The target is U6 snRNA-associated Sm-like protein LSm6.

Target sequence: MFPLESYKMSRRQTPSEFLKQIIGRPVVVKLNSGVDYRGVLACLDGYMNIALEQTEEYVNGQLKNKYGDAFIRGNNVLYISTQKRRI

Starting binder: SPEEEYLEAIEKILEIIREIIKKILKALGEDLSIAEKYIDMIYEVLADMDNDQYVILKLPMSSDGTVFLDLQFIKDENGKLKAWADGLYIEVN

Predicted complex (target, then binder):
């Protein structure tokens, strides 16, 4: 139960449009452990389970591994961010 | 300036999110001091966003790892920040 009475909030469904905007884009997946995975987002579900393509693993800012396809369980994910665009 | 306006928008959204986090932590009987750690991390993420960037965060609320707060942010092509908490849009005037 969330006491959100003091804020104006809309009970709109989570925007499926949001997910459509990020599928196929390069992303960074930050894990609770602090490890980053960078790759092209192939699949994302409501539990934060993630399929990436062309996946790279970074630890402390250093590239540690390259993978092809990778699956990341949602319980390990802290956040997902679309990568900044390159010029 | 547009940069100052963006940072002010972050502060306004984070004031709302801070209160949401504190209320959840209080309801769960968890340590309220972790709210500021979360807010500091979210600020850094939002301050670093470029236009057309999307961020999804899943914040642990309970120490047993069973309760989360889901946050979603968009910085649109015009630099405007939009935010959702557990799927509810946060409107800031």
């Amino acid at each position: 139960m969330f006491p959100l009475e003091s804020y104006k909030m809309s009970r709109r469904q989570t925007p499926s449009e949001f997910l459509k905007q990020i599928i196929g884009r390069p992303v960074v997946v930050k894990l609770n452990s602090g490890v980053d995975y960078r790759g092209v987002l192939a699949c994302l579900d409501g539990y934060m389970n993630i399929a990436l393509e062309q996946t790279e693993e970074y630890v402390n800012g250093q590239l540690k591994n390259k993978y092809g396809d990778a699956f990341i369980r949602g319980n390990n994910v802290l956040y997902i961010s679309t990568q900044k665009r390159r010029i | 300036s547009p940069e100052e306006e963006y940072l002010e928008a972050i502060e306004k959204i984070l004031e709302i999110i801070r209160e949401i986090i504190k209320k959840i932590l209080k309801a769960l009987g968890e340590d309220l001091s972790i709210a500021e750690k979360y807010i500091d991390m979210i600020y850094e993420v939002l301050a670093d966003m470029d236009n057309d960037q999307y961020v999804i965060l899943k914040l642990p609320m309970s120490s047993d790892g069973t309760v989360f707060l889901d946050l979603q942010f968009i910085k649109d092509e015009n630099g405007k920040l939009k935010a959702w908490a557990d799927g509810l849009y946060i409107e800031v005037n």

All structures and binding effects here come from calculation, not experiment.

## Round 1: position 88

Q: The binder's loop residue Leu88 rests against target Met9. What does mutating leucine 88 to methionine do?

A: Predicted binding is unchanged, so the starting design remains the parent, the best version so far. Methionine reaches the same partner, apparently an even hydrophobic trade.

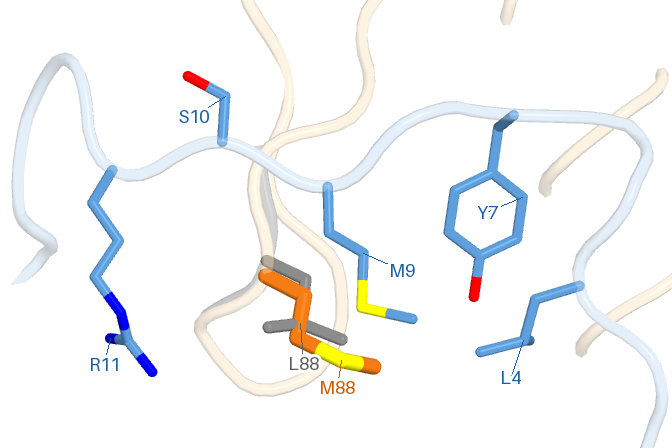
Leucine 88 to methionine near target Met9, with the old side chain gray, the new one orange and target residues blue. These views use one predicted model apiece and draw its polar contacts as dashes; the description keeps to bonds found in a majority of the models.

## Round 2: positions 24 and 91

Q: Binder Glu91 touches target Lys8, and their backbones hydrogen-bond; helical Ile24 has no regular partner. What about isoleucine 24 to leucine with glutamate 91 to phenylalanine?

A: Predicted affinity is lower, and the parent stays. No reliable model of the complex emerges to explain why.

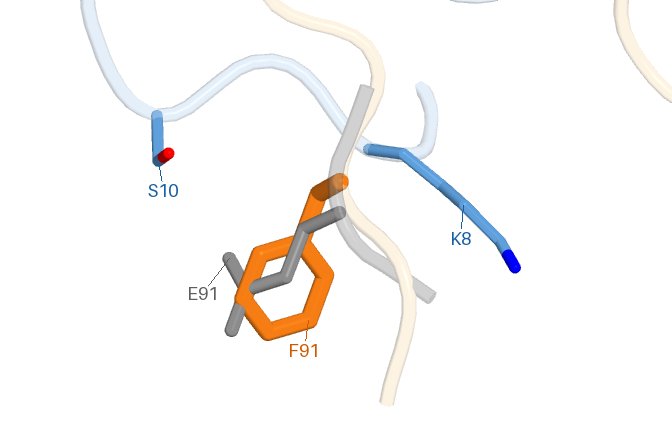
Glutamate 91 to phenylalanine near target Lys8 and Ser10.

## Round 3: positions 48 and 85

Q: Binder Asp48 holds target Lys84 through a salt bridge and a backbone hydrogen bond, while Ala85 makes no consistent contact. How do aspartate 48 to leucine and alanine 85 to serine fare?

A: The pair is predicted to be tolerated, but is not kept. Leu48 releases the lysine, Ser85 grazes target Met9, and contacts appear with target Ser6 and Gln13, perhaps compensating.

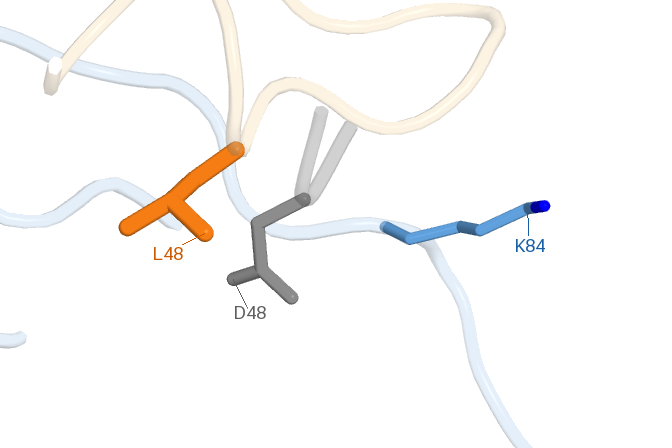
Aspartate 48 to leucine beside target Lys84.

## Round 4: positions 88 and 91

Q: Binder Leu88 and Glu91 meet target Met9 and Lys8, respectively. What follows from leucine 88 to histidine plus glutamate 91 to isoleucine?

A: The calculation disfavors this pair, so it is dropped. Its binding geometry is uncertain, and neither mutation can be singled out.

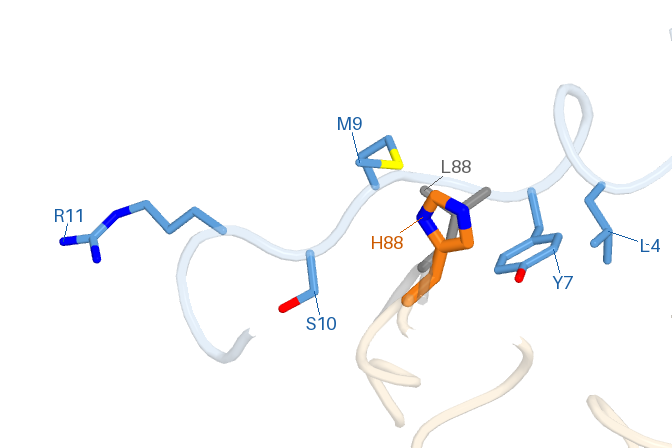
Leucine 88 to histidine near target Met9 and Arg11.

## Round 5: positions 23 and 54

Q: Tyr54, on the binder's first strand, touches target Phe18, Gln21, Ile22, Arg25 and Thr82; Lys23 has no lasting contact. What about lysine 23 to glutamate with tyrosine 54 to arginine?

A: Predicted binding is reduced, and neither is kept. There is no dependable structure, but a charged group plausibly suits this partly hydrophobic patch less than a ring does.

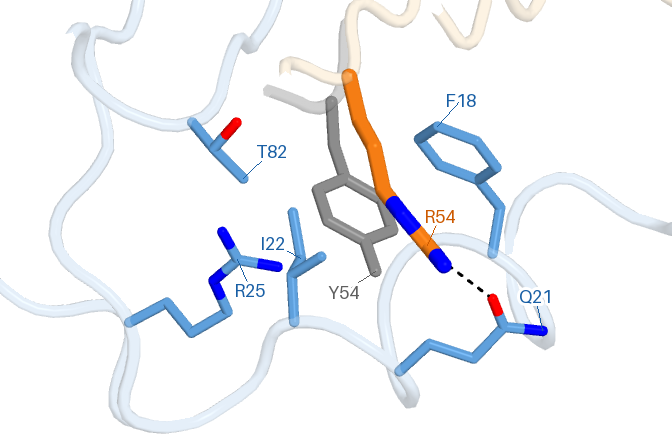
Tyrosine 54 to arginine among target Phe18, Gln21 and Ile22.

## Round 6: positions 19 and 24

Q: Neither Glu19 nor Ile24, in the binder's first helix, steadily engages LSm6. Do glutamate 19 to isoleucine and isoleucine 24 to phenylalanine matter?

A: Predicted affinity holds level, so the parent stands. Ile19 reaches target Pro3, seemingly for little return, and Phe24 finds no partner.

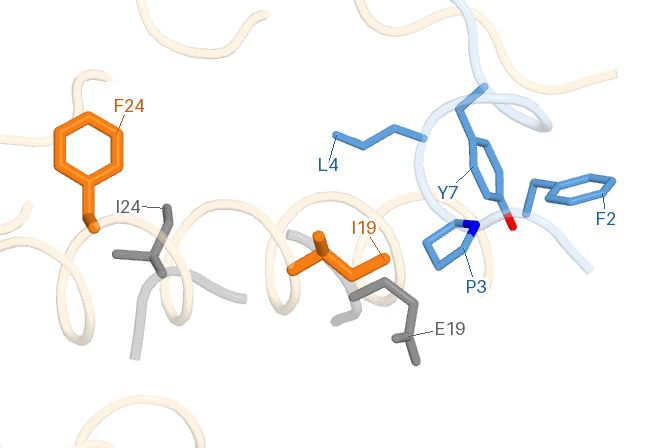
Glutamate 19 to isoleucine and isoleucine 24 to phenylalanine, with target Pro3 and Tyr7.

## Round 7: position 16

Q: In the same helix, Ile16 leans on target Tyr7. What does isoleucine 16 to proline do?

A: It is predicted to be tolerated, without replacing the parent. Proline usually strains helices, but here it preserves the tyrosine contact, which may suffice.

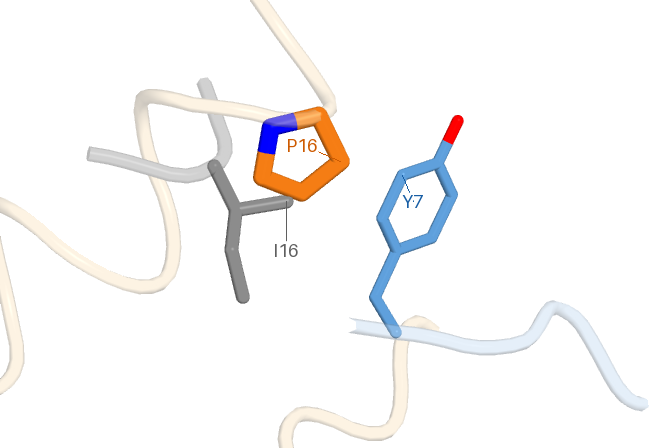
Isoleucine 16 to proline beside target Tyr7.

## Round 8: positions 55 and 56

Q: On the binder's first strand, Val55 touches target Ser81, while Ile56 meets target Phe18 and Met48 and pairs backbones with Ile80. What about valine 55 to leucine with isoleucine 56 to phenylalanine?

A: Predicted affinity is higher, making this the new parent. Leu55 spans target Tyr79 and Ser81; Phe56 keeps the pairing and reaches target Leu19. The larger side chains probably fill the interface better, though their shares cannot be separated.

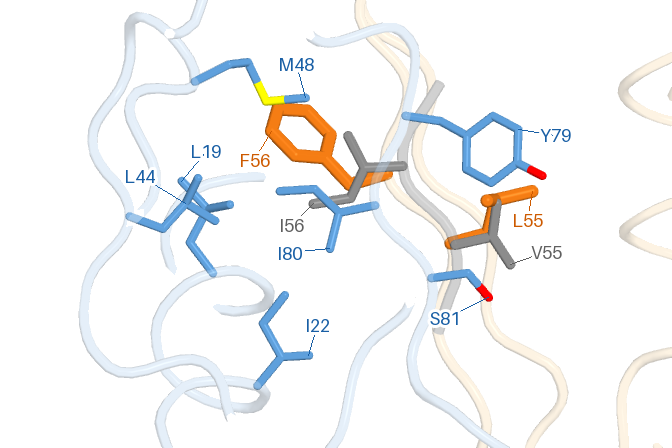
Valine 55 to leucine and isoleucine 56 to phenylalanine, with target Leu19, Tyr79 and Ile80.

## Round 9: position 91

Q: Binder Glu91 still pairs backbones with target Lys8. What does glutamate 91 to leucine do alone?

A: Predicted binding is reduced, so glutamate stays. The complex cannot be modelled reliably, but since leucine offers the same backbone groups, the acidic side chain likely matters.

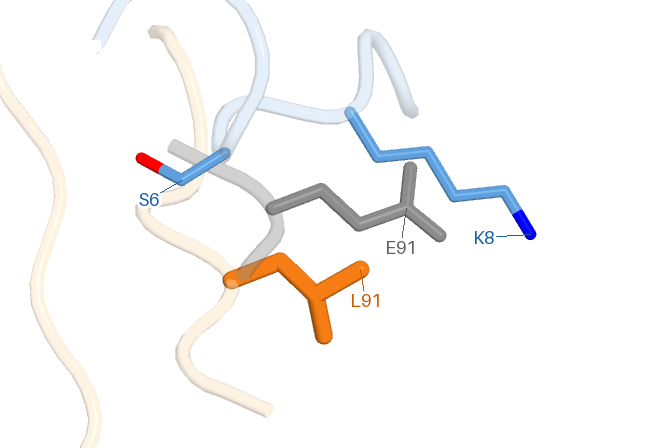
Glutamate 91 to leucine near target Ser6 and Lys8.

## Round 10: positions 88 and 91

Q: Binder Leu88 now touches target Met9 and Arg11, with Glu91 bonded to target Lys8. How do leucine 88 to phenylalanine and glutamate 91 to valine compare?

A: They are strongly disfavored by the calculation and discarded. No trustworthy arrangement is available, although the result fits the other losses of Glu91.

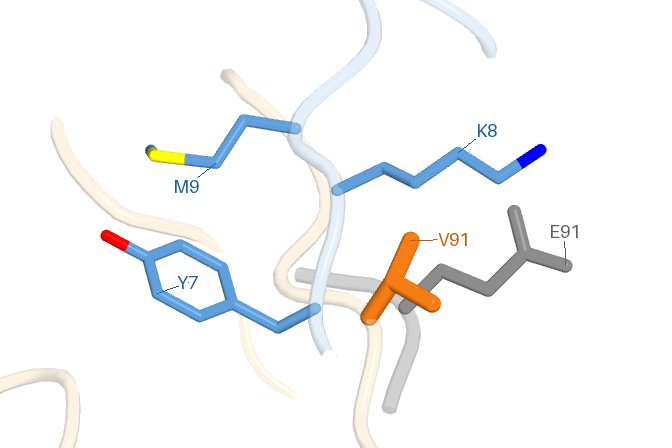
Glutamate 91 to valine, overlaid on the parent's pose near target Lys8.

## Round 11: position 58

Q: The binder's strand residue Lys58 lies against target Met48 and pairs backbones with target Leu78. What comes of lysine 58 to phenylalanine?

A: Predicted affinity is far lower, and lysine stays. The binder's placement is unclear; the site may prefer a flexible, positive side chain to a rigid ring.

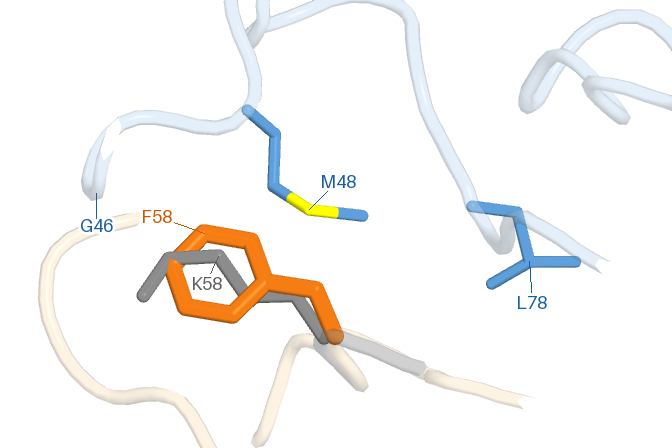
Lysine 58 to phenylalanine, overlaid on the parent's pose near target Met48 and Leu78.

## Round 12: position 88

Q: Binder Leu88 sits against target Met9 and Arg11. What comes of leucine 88 to aspartate?

A: Predicted binding is greatly improved, and this becomes the parent. Asp88 forms a salt bridge with target Arg12. The binder also shifts, bringing Phe56 against target Pro15 and letting Gln72 hydrogen-bond to target Gln13. A negative charge likely complements this stretch of adjacent arginines better than leucine does.

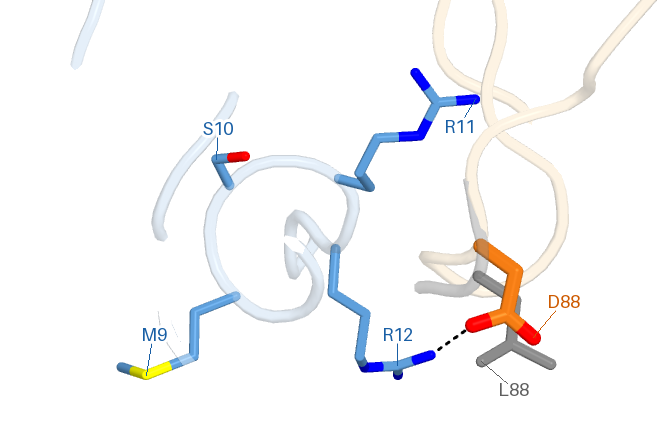
Leucine 88 to aspartate near target Met9, Arg11 and Arg12.

## Round 13: positions 45 and 58

Q: Val45, in the binder's second helix, touches target Tyr79, and Lys58 pairs with target Leu78. What about valine 45 to leucine with lysine 58 to arginine?

A: The calculation favors the pair, and both carry forward. Those contacts persist, and Arg58 also lies against target Met48. Extra reach with similar chemistry may help at either position.

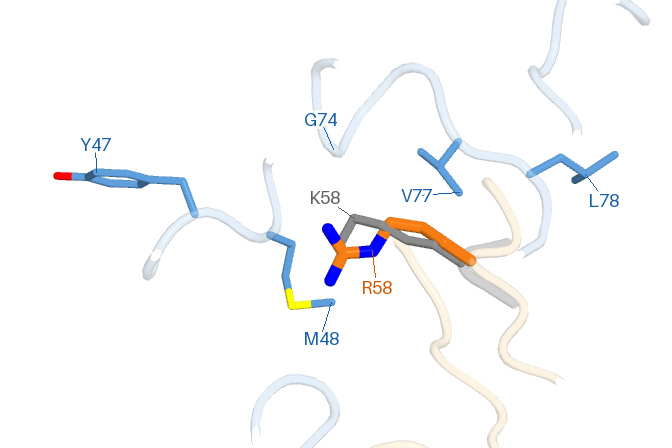
Lysine 58 to arginine near target Met48, Gly74 and Leu78.

## Round 14: positions 50, 52 and 89

Q: Binder Asp50 touches target Lys84, Asp52 forms salt bridges with target Arg25 and Arg85, and Tyr89 lies along target Arg11. What happens with aspartate 50 to isoleucine, aspartate 52 to tryptophan and tyrosine 89 to glutamate?

A: The trio is predicted to be severely damaging and is dropped. Without a credible structure, one guess is that bulky hydrophobic groups at 50 and 52 suit their positively charged surroundings poorly.

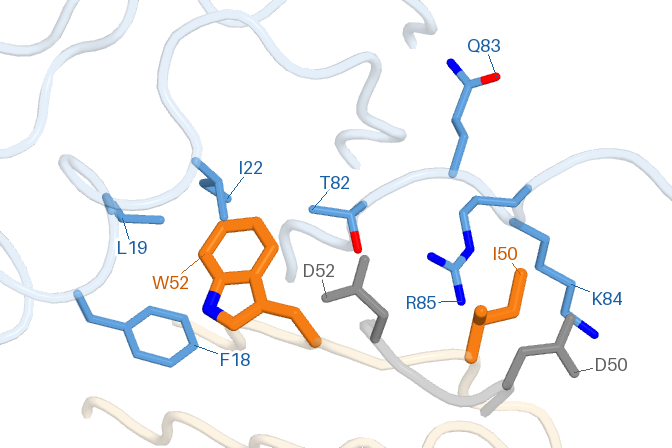
Aspartate 50 to isoleucine and aspartate 52 to tryptophan, overlaid on the parent's pose near target Lys84 and Arg85.

## Round 15: positions 56 and 58

Q: Binder Phe56 nestles among target Pro15, Phe18, Leu19, Met48 and Ile80, and Arg58 shares that methionine. How do phenylalanine 56 to serine and arginine 58 to tyrosine fare?

A: Predicted affinity is much lower, so the parent stands. The geometry is unresolved, but serine could leave the hydrophobic pocket empty, and tyrosine again puts a ring at 58.

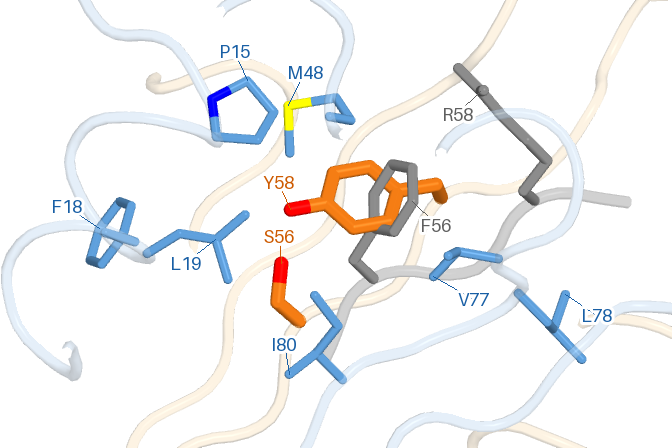
Phenylalanine 56 to serine and arginine 58 to tyrosine, with target Phe18, Met48 and Leu78.

## Round 16: positions 52, 57 and 72

Q: Binder Asp52 bridges target Arg25 and Arg85, and Leu57 touches target Tyr79. Gln72, on the binder's second strand, meets target Phe18 and bonds to the target backbone at Gln13 and Thr14. What about aspartate 52 to glycine, leucine 57 to valine and glutamine 72 to alanine?

A: Predicted binding is improved, and all three join the parent. Gly52 retains a backbone bond to target Arg25, while Val57 and Ala72 keep their aromatic partners. Elsewhere, Asp50 gains a salt bridge with target Lys84, and Arg58 bonds to target Gly74's backbone. With polar contacts both lost and gained, the cause is not obvious.

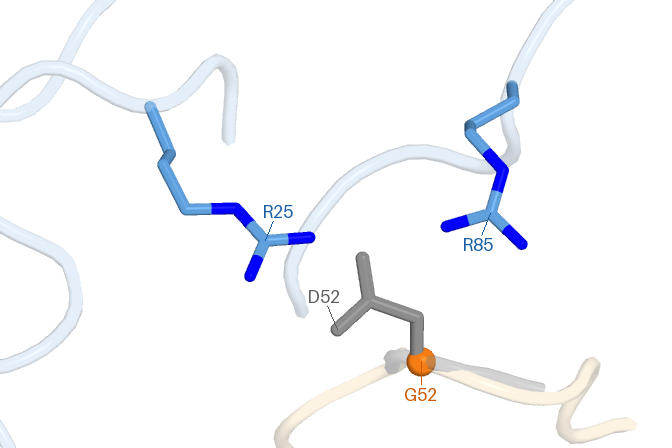
Aspartate 52 to glycine near target Arg25 and Arg85.

## Round 17: positions 56 and 91

Q: Binder Phe56 occupies its hydrophobic pocket, and Glu91 now forms a salt bridge with target Arg11. What follows from phenylalanine 56 to aspartate plus glutamate 91 to lysine?

A: The calculation strongly disfavors them, and neither is kept. The binder shifts, Asp56 bridges to target Arg12, and Lys91 has no stable partner. That new bridge probably cannot repay losing the ring and reversing the charge at 91.

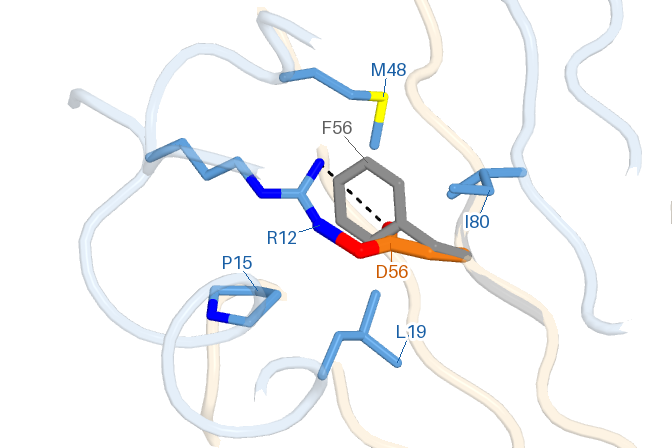
Phenylalanine 56 to aspartate near target Arg12 and Met48, with the parent overlaid on the new pose.

## Round 18: positions 72 and 87

Q: Binder Ala72 touches target Phe18, and loop residue Gly87 pairs backbones with target Gln13. What do alanine 72 to phenylalanine and glycine 87 to asparagine do?

A: Predicted binding is sharply reduced, leaving the parent in place. Phe72 contacts target Pro15 and Phe18 while Phe56 loses both, suggesting that the rings compete. Asn87 loses the backbone pairing, which may also contribute.

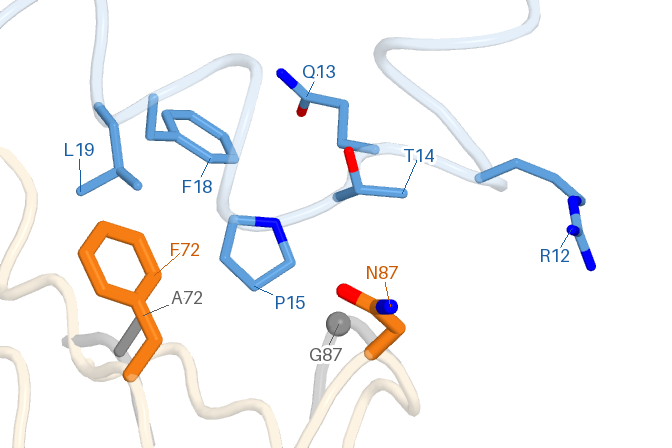
Alanine 72 to phenylalanine and glycine 87 to asparagine, with target Gln13, Pro15 and Phe18.

## Round 19: positions 56 and 87

Q: With binder Phe56 in its pocket and Gly87 paired to target Gln13, what about phenylalanine 56 to leucine and glycine 87 to asparagine?

A: Predicted affinity is lower, and the pair is dropped. Leu56 keeps target Phe18, Met48 and Ile80 but misses Pro15 and Leu19, while Asn87 again loses the pairing. Either loss could be responsible.

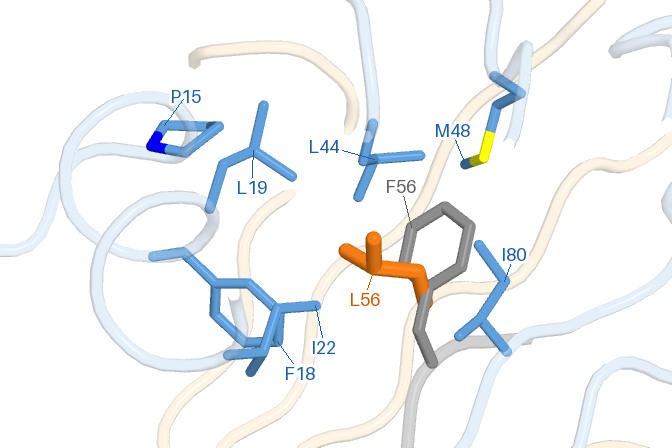
Phenylalanine 56 to leucine among target Phe18, Leu19, Met48 and Ile80.

## The resulting design

The best design comes from round 16, with predicted affinity far higher than the start's. It carries Leu45, Gly52, Leu55, Phe56, Val57, Arg58, Ala72 and Asp88.

Final binder: SPEEEYLEAIEKILEIIREIIKKILKALGEDLSIAEKYIDMIYELLADMDNGQYLFVRLPMSSDGTVFLDLAFIKDENGKLKAWADGDYIEVN

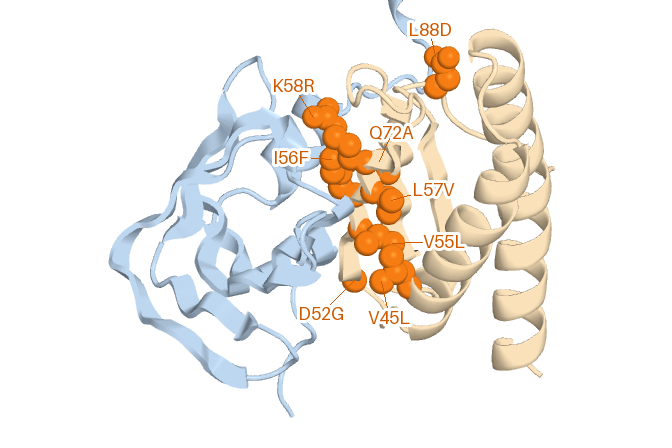
The final complex, with the target pale blue, the binder pale orange and side chains that differ from the start as orange spheres.

## What LSm6 wants from a binder

The predictions favor a binder strand whose positions 54, 56 and 58 pair backbones with target Thr82, Ile80 and Leu78. Aromatic Tyr54 and Phe56 cover the hydrophobic surface around target Phe18, with a small neighbor at 72 and a long, positive side chain at 58. Aliphatic residues at 45, 55 and 57 meet target Tyr79. Most of these preferences rest on combined mutations.

In the binder's loop, the predictions favor acids at 88 and 91, facing target Arg12 and Arg11, and probably glycine at 87. Aspartate at 88 gives the clearest single gain. The calculations argue against a ring at 58 or a hydrophobic residue at 91 and, less directly, against arginine at 54, a smaller or polar residue at 56, and a bulky ring at 72.